User: How does this starting minibinder sit on its target, an LRAT domain-containing protein from Pseudoalteromonas?

Binder: MIKFMEVILRANSSNKNGGDIKGLEYYMVEDKGFSEEEFKEELRKIVKTSKDEALKERLEDYLK

Target: MPLPILLGVSAAAVLANSFYRSEIEKQDKQRKLGLKASSAVGRYPCDHLPSEFQITPQIGSIVCCGVYNGFIHTGLVIDDDLVLELHGSGLSRAISFKRFLQDRSGQHIFIATDTLANPIIFDFDQEHVARQVFAYHDYHVSKRNCYSHSWYCLTGKMTPFASFELFNKALSSLVGHSIYWDRAKIKKLTS

This is the structural model for those sequences.
Amino acid sequence: MPLPILLGVSAAAVLANSFYRSEIEKQDKQRKLGLKASSAVGRYPCDHLPSEFQITPQIGSIVCCGVYNGFIHTGLVIDDDLVLELHGSGLSRAISFKRFLQDRSGQHIFIATDTLANPIIFDFDQEHVARQVFAYHDYHVSKRNCYSHSWYCLTGKMTPFASFELFNKALSSLVGHSIYWDRAKIKKLTS
Amino acid sequence: MIKFMEVILRANSSNKNGGDIKGLEYYMVEDKGFSEEEFKEELRKIVKTSKDEALKERLEDYLK
């Protein structure tokens, strides 16, 4: 009773891969034409496609990288080579870009930008953010996760985000335009 | 060096467990590759320039 023909690759996995590549190609075409993106995510972060832009992160940038099973991890840049993030252990910590990527399965760090590939500079209250660092929080995949922690650091409000898409909808609403995820240019990662 | 280091330390000036100092030491030494003495030197610079007397006392106690 051999099953027909899904030799280590499911039909859903093949379709999902096709969809992501096709969607990103559409996003890049719309962006080049200067058209307004139709959704909160103007360009998905993707390790497997060429990046037209490499953008130096700024203080106030939101960055992301891939983790297991295609989940996305986020952090807030609070100083030169210093990223505030919520670790899966519940520890809010400040780490280098190298460390932010090293503990994850992704190949590249991505930074939130606008249509013209300018890094978005999110304003944050320095004392509020400083009080979060090196404290333990209850981690919950849908209620208190890296997205909700990043949002709390930016806004002072604890809002649960169960998905990357929901987090991007909130960021997009905050800044008034779609969020584009371009590759970050980080010198010490490549040497 | 790390411009945000004093902000983190000041925000925790009433916290006596030292977790902020240890976390910043880990960042500088284990993550960034500085020596422990280089980390202490950054703390001494903060002691010299800070106007927050509670912070200065806490850092001086650590540096003993």

Reply: All structures and binding effects here are computed, not measured. The binder's opening loop lies against target Asp79, and its first helix covers target Ala130, Val133 and Phe134. Its second helix meets target Asp81, Leu82, Ile95, Ser96 and Arg99.

User: Binder Leu24 rests on target Phe134, while Arg58 makes no lasting contact. Does L24F with R58I gain or lose affinity?

Reply: It loses much of its predicted affinity, and no reliable pose emerges. Phenylalanine may crowd target Phe134, though R58I could also contribute.

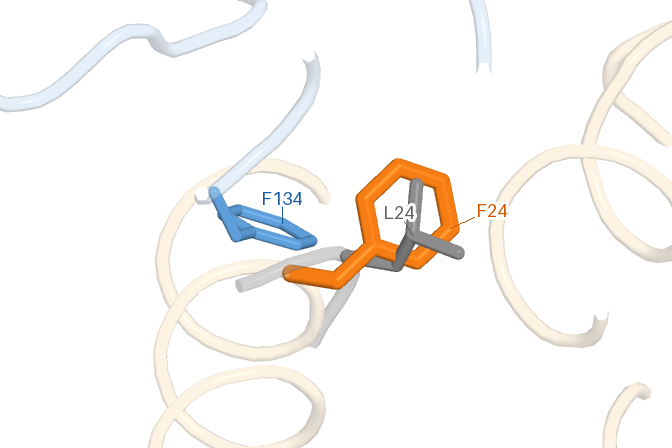
L24F beside target Phe134, with the old side chain gray, the new orange and target residues blue. These views use one predicted model apiece and draw its polar contacts as dashes; the text counts only contacts that most of the models share.

User: Binder Ile2 touches target Asp79, and Lys32 forms a salt bridge with target Asp81. Is I2T with K32I an improvement?

Reply: No, a large predicted step backward, with no dependable placement. Isoleucine cannot keep the salt bridge, which may explain it.

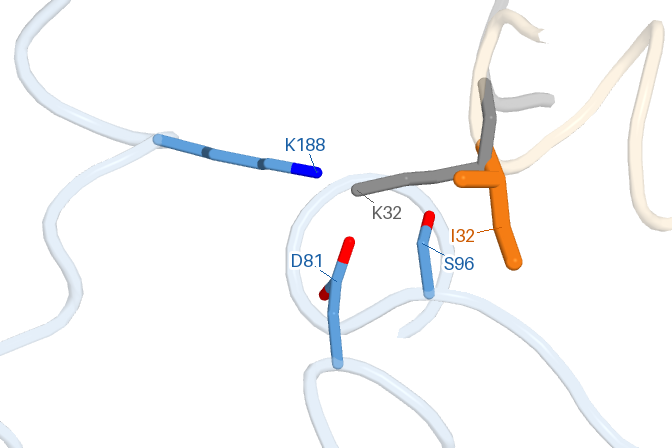
K32I with target Asp81, Ser96 and Lys188.

User: Binder Ser14 has no stable contact, and Asp20 grazes target Phe134. How does S14D with D20T bind?

Reply: More tightly in the prediction, so it becomes the working design. Neither position gains contacts, but binder Asn12 now hydrogen-bonds to the backbone of target Ala130, suggesting an indirect benefit.

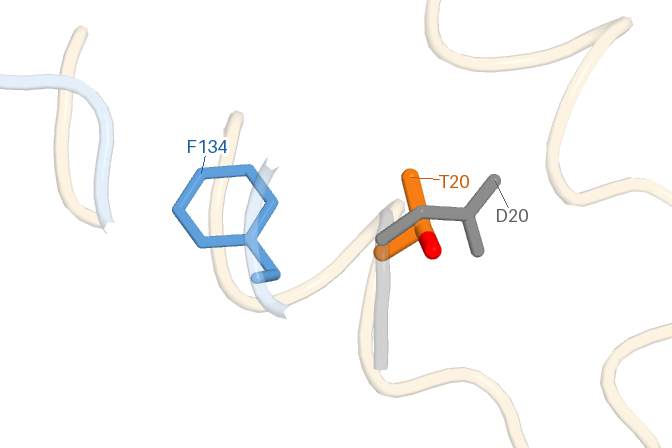
D20T beside target Phe134.

User: What do I2R and K32W, replacing the contacts with target Asp79 and Asp81, do to affinity?

Reply: Predicted affinity falls sharply, and the pose is uncertain. Losing the salt bridge is again plausible, but both designs also change binder Ile2.

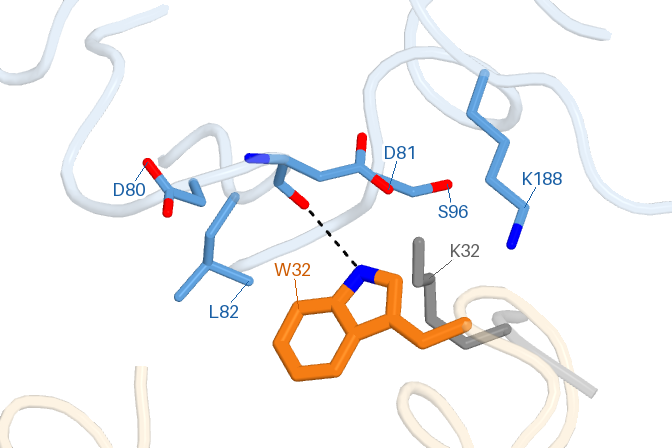
K32W among target Asp80, Asp81, Leu82, Ser96 and Lys188.

User: Binder Ala11 touches target Ala130 and Arg131. Binder Tyr27 hydrogen-bonds to the backbone of target Asp81, and Asp31 to target Ser96. Do A11V, Y27F and D31F improve things?

Reply: No, the prediction is far worse, without a trustworthy pose. Phenylalanine lacks the oxygens behind those hydrogen bonds, a likely cost.

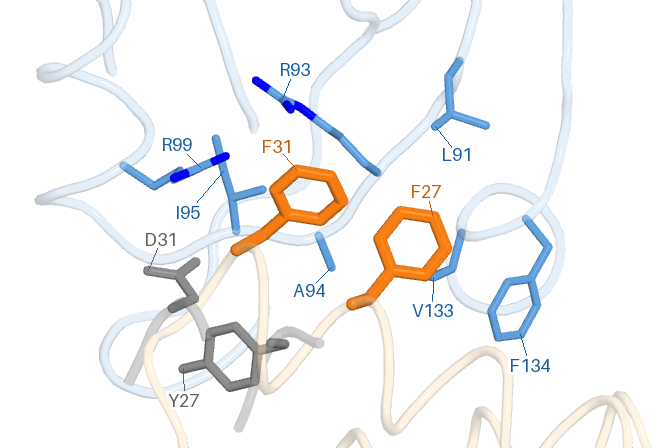
Y27F and D31F near target Ala94, Ile95 and Arg99.

User: Binder Phe4 lies against target Ile78, Asp79, Gln126, Val129 and Ala130, and binder Ile8 and Ala11 share that last contact. How does F4M, I8T and A11P together bind?

Reply: Far more weakly, as modelled, with no settled position. Proline may disrupt the first helix, and threonine may weaken binder Ile8's nonpolar patch.

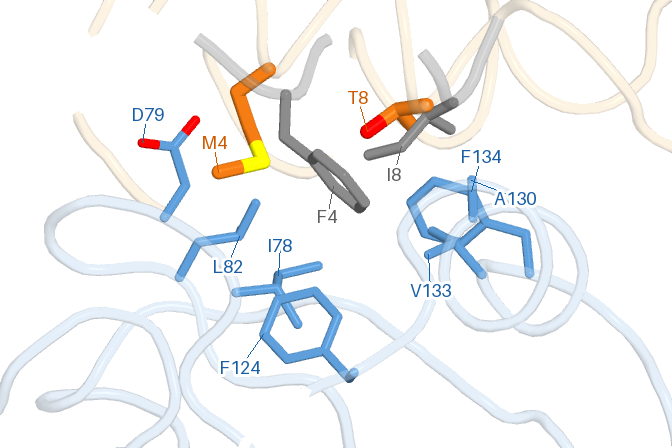
F4M and I8T laid onto the earlier pose, near target Asp79, Ala130 and Val133.

User: Besides its hydrogen bond, binder Tyr27 covers target Leu82, Ile95 and Ser96. Does Y27M, with I2R beside target Asp79, gain or lose affinity?

Reply: It is predicted to lose heavily, leaving the pose unresolved. Like phenylalanine, methionine lacks the hydroxyl, which may matter, though neither change appears alone.

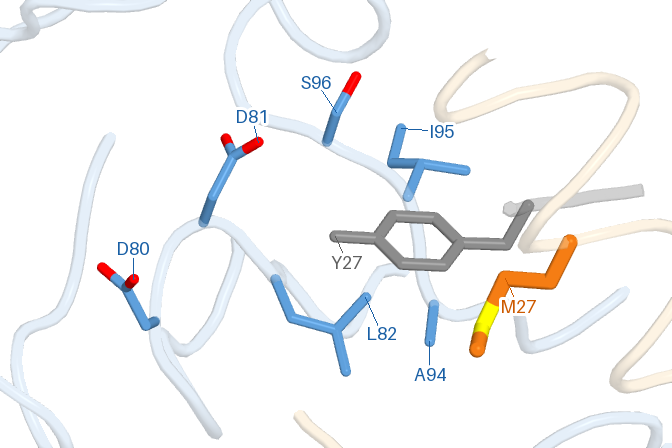
Y27M with target Asp81, Leu82, Ile95 and Ser96.

User: Binder Ile2 and Lys3 contact target Asp79, Lys3 also pairs with target Asp80, and Gly23 skims target Phe134. Are I2L, K3S and G23L an improvement?

Reply: No, a large computed setback, with no clear binding mode. Serine gives up a salt bridge, and leucine may not fit where glycine does.

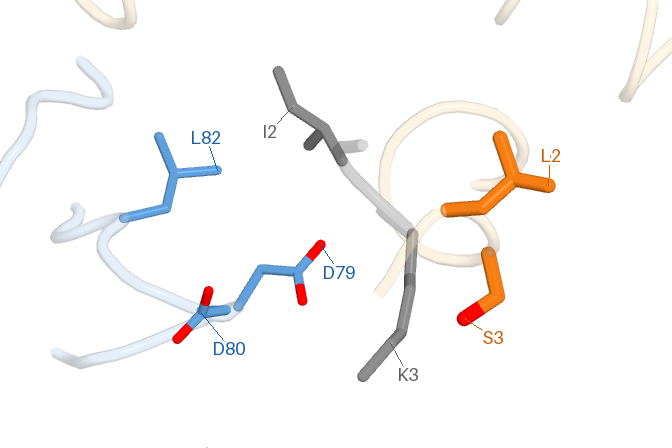
K3S and I2L beside target Asp79, Asp80 and Leu82.

User: F4T replaces the ring near target Asp79, and D31E lengthens the acid touching target Ser96 and Arg99. How does this design bind?

Reply: Predicted binding is about the same, so the working design stays. Binder Thr4 hydrogen-bonds to target Asp79, while Glu31 keeps the bonds to target Ser96 and adds a salt bridge to target Arg99. These gains may offset lost ring packing and backbone bonds to target Asp79.

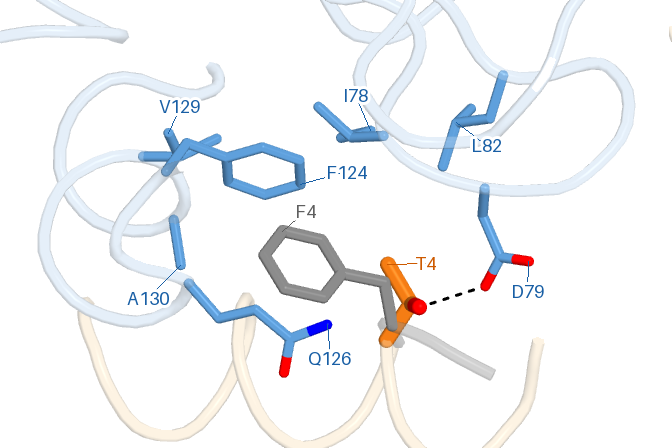
F4T among target Ile78, Asp79, Gln126 and Ala130.

User: Binder Ala11 sits on target Ala130 and Arg131, and Gly23 brushes target Phe134. What happens to affinity with A11Q and G23A?

Reply: Computed affinity drops steeply, and no convincing pose forms. Glutamine may be too long, or position 23 may lack room for even a methyl group.

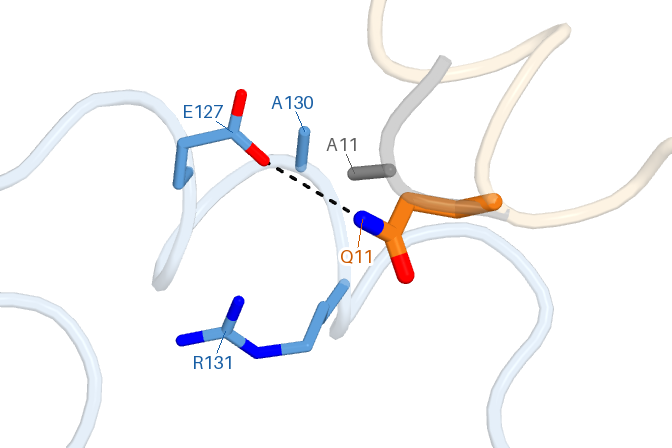
A11Q with target Glu127, Ala130 and Arg131.

User: Is F4S alone, removing the ring between target Ile78 and Ala130, an improvement?

Reply: Yes, a predicted improvement, and it is carried forward. Binder Ser4 keeps the backbone hydrogen bond to target Asp79 and adds another. Threonine bonds there too but lacks the backbone bond, so keeping both may outweigh the ring's packing.

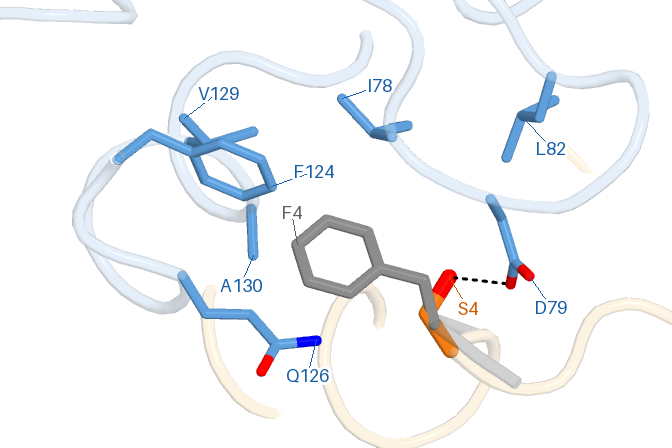
F4S among target Ile78, Asp79, Gln126 and Ala130.

User: Binder Val7 grazes target Gln126 and Ala130, Ala11 touches target Ala130 and Arg131, and binder Asn15 has no regular partner. How does the design with V7T, A11V and N15K bind?

Reply: It is expected to bind more tightly, and all three changes stay. Binder Thr7 and Val11 reach target Glu127, with which binder Arg10 now forms a salt bridge. Binder Lys15 hydrogen-bonds to the backbone of target Arg131. No single change can be credited, but A11V's earlier setback probably reflects the accompanying phenylalanines.

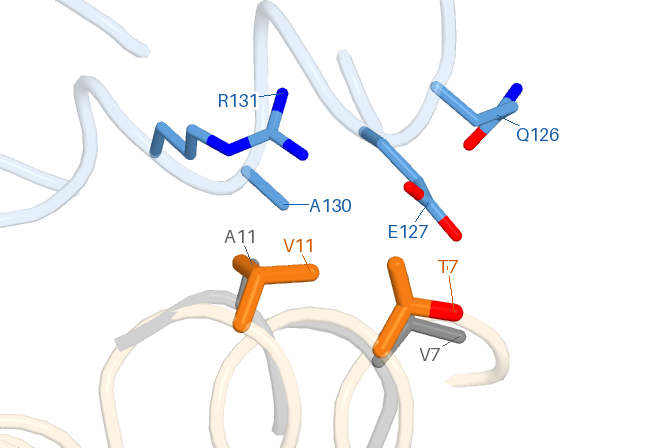
A11V and V7T against target Gln126, Glu127, Ala130 and Arg131.

User: Binder loop residues Gly18 and Asp52 make no lasting target contact. Do G18N and D52S gain or lose affinity?

Reply: They gain predicted affinity and join the working design. Neither engages the target, but target Arg131 gains a backbone hydrogen bond from binder Val11 and a salt bridge from binder Asp14, while binder Thr7 leaves target Glu127. A shifted loop might be responsible.

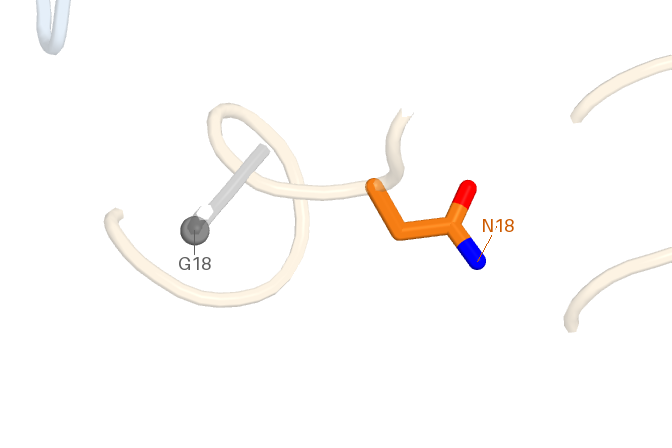
G18N, with the old binder laid onto the new pose and no target residue nearby.

User: Binder Glu57, in the fourth helix, has no consistent target contact. Is E57K an improvement?

Reply: No, the prediction is roughly equal, and it is not kept. Lysine finds no partner either, probably why reversing the charge matters little.

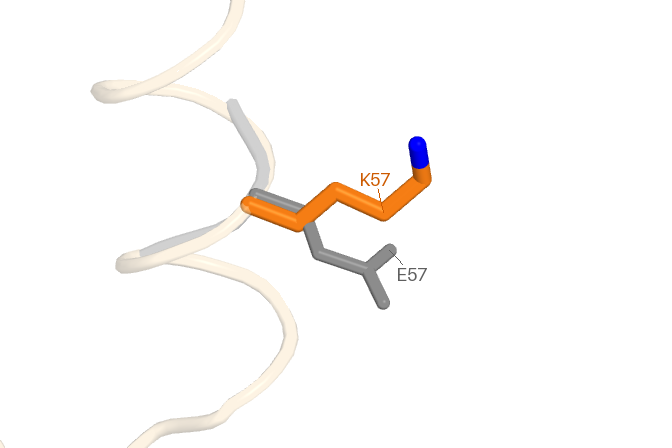
E57K, with no target residue close enough to draw.

User: Binder Ser13 and Tyr62 also lack stable contacts. How does S13A with E57K and Y62F bind?

Reply: About as the working design does, by prediction, so these changes are dropped. All three positions remain uninvolved with the target.

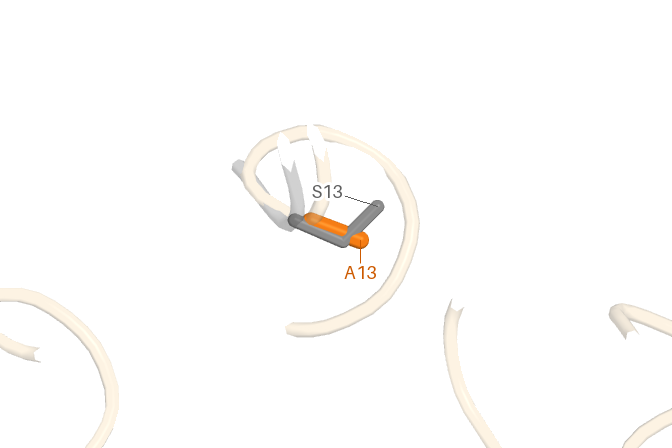
S13A, with no target residue in range.

User: Which design is best overall?

Reply: The one carrying F4S, V7T, A11V, S14D, N15K, G18N, D20T and D52S, predicted to bind far better than the start: MIKSMETILRVNSDKKNNGTIKGLEYYMVEDKGFSEEEFKEELRKIVKTSKSEALKERLEDYLK

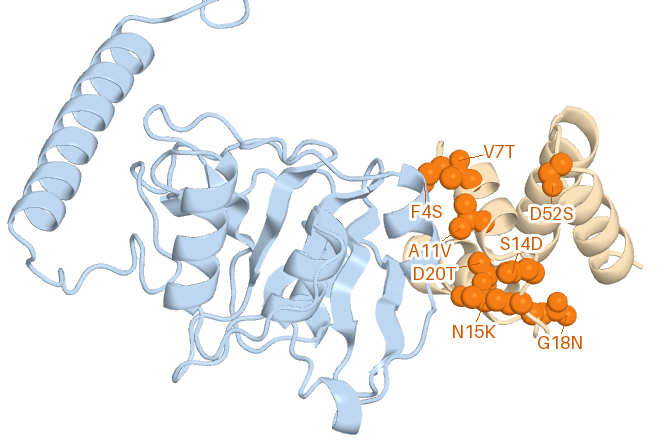
The final complex, with the target pale blue, the binder pale orange and changed side chains as orange spheres.

User: What does this target want from a binder?

Reply: The predictions favor a small hydrogen-bond donor at binder position 4 facing target Asp79, the only gain traced to a single change. Nearby, they favor binder Ile2 for packing, and lysines at 3 and 32 for target Asp80 and Asp81.

Around target Ala130, they favor nonpolar binder Ile8 and Val11 and hydrogen-bonding Asn12, with binder Arg10 and Asp14 complementing target Glu127 and Arg131. On the binder's second helix, they favor Leu24 against target Phe134, Tyr27 with its hydroxyl, and an acid at 31 for target Ser96.

They disfavor proline or glutamine at binder position 11, added bulk at 23 or 24, and removing the hydroxyl at 27 or the charges at 3, 31 and 32, though each warning rests on combined changes.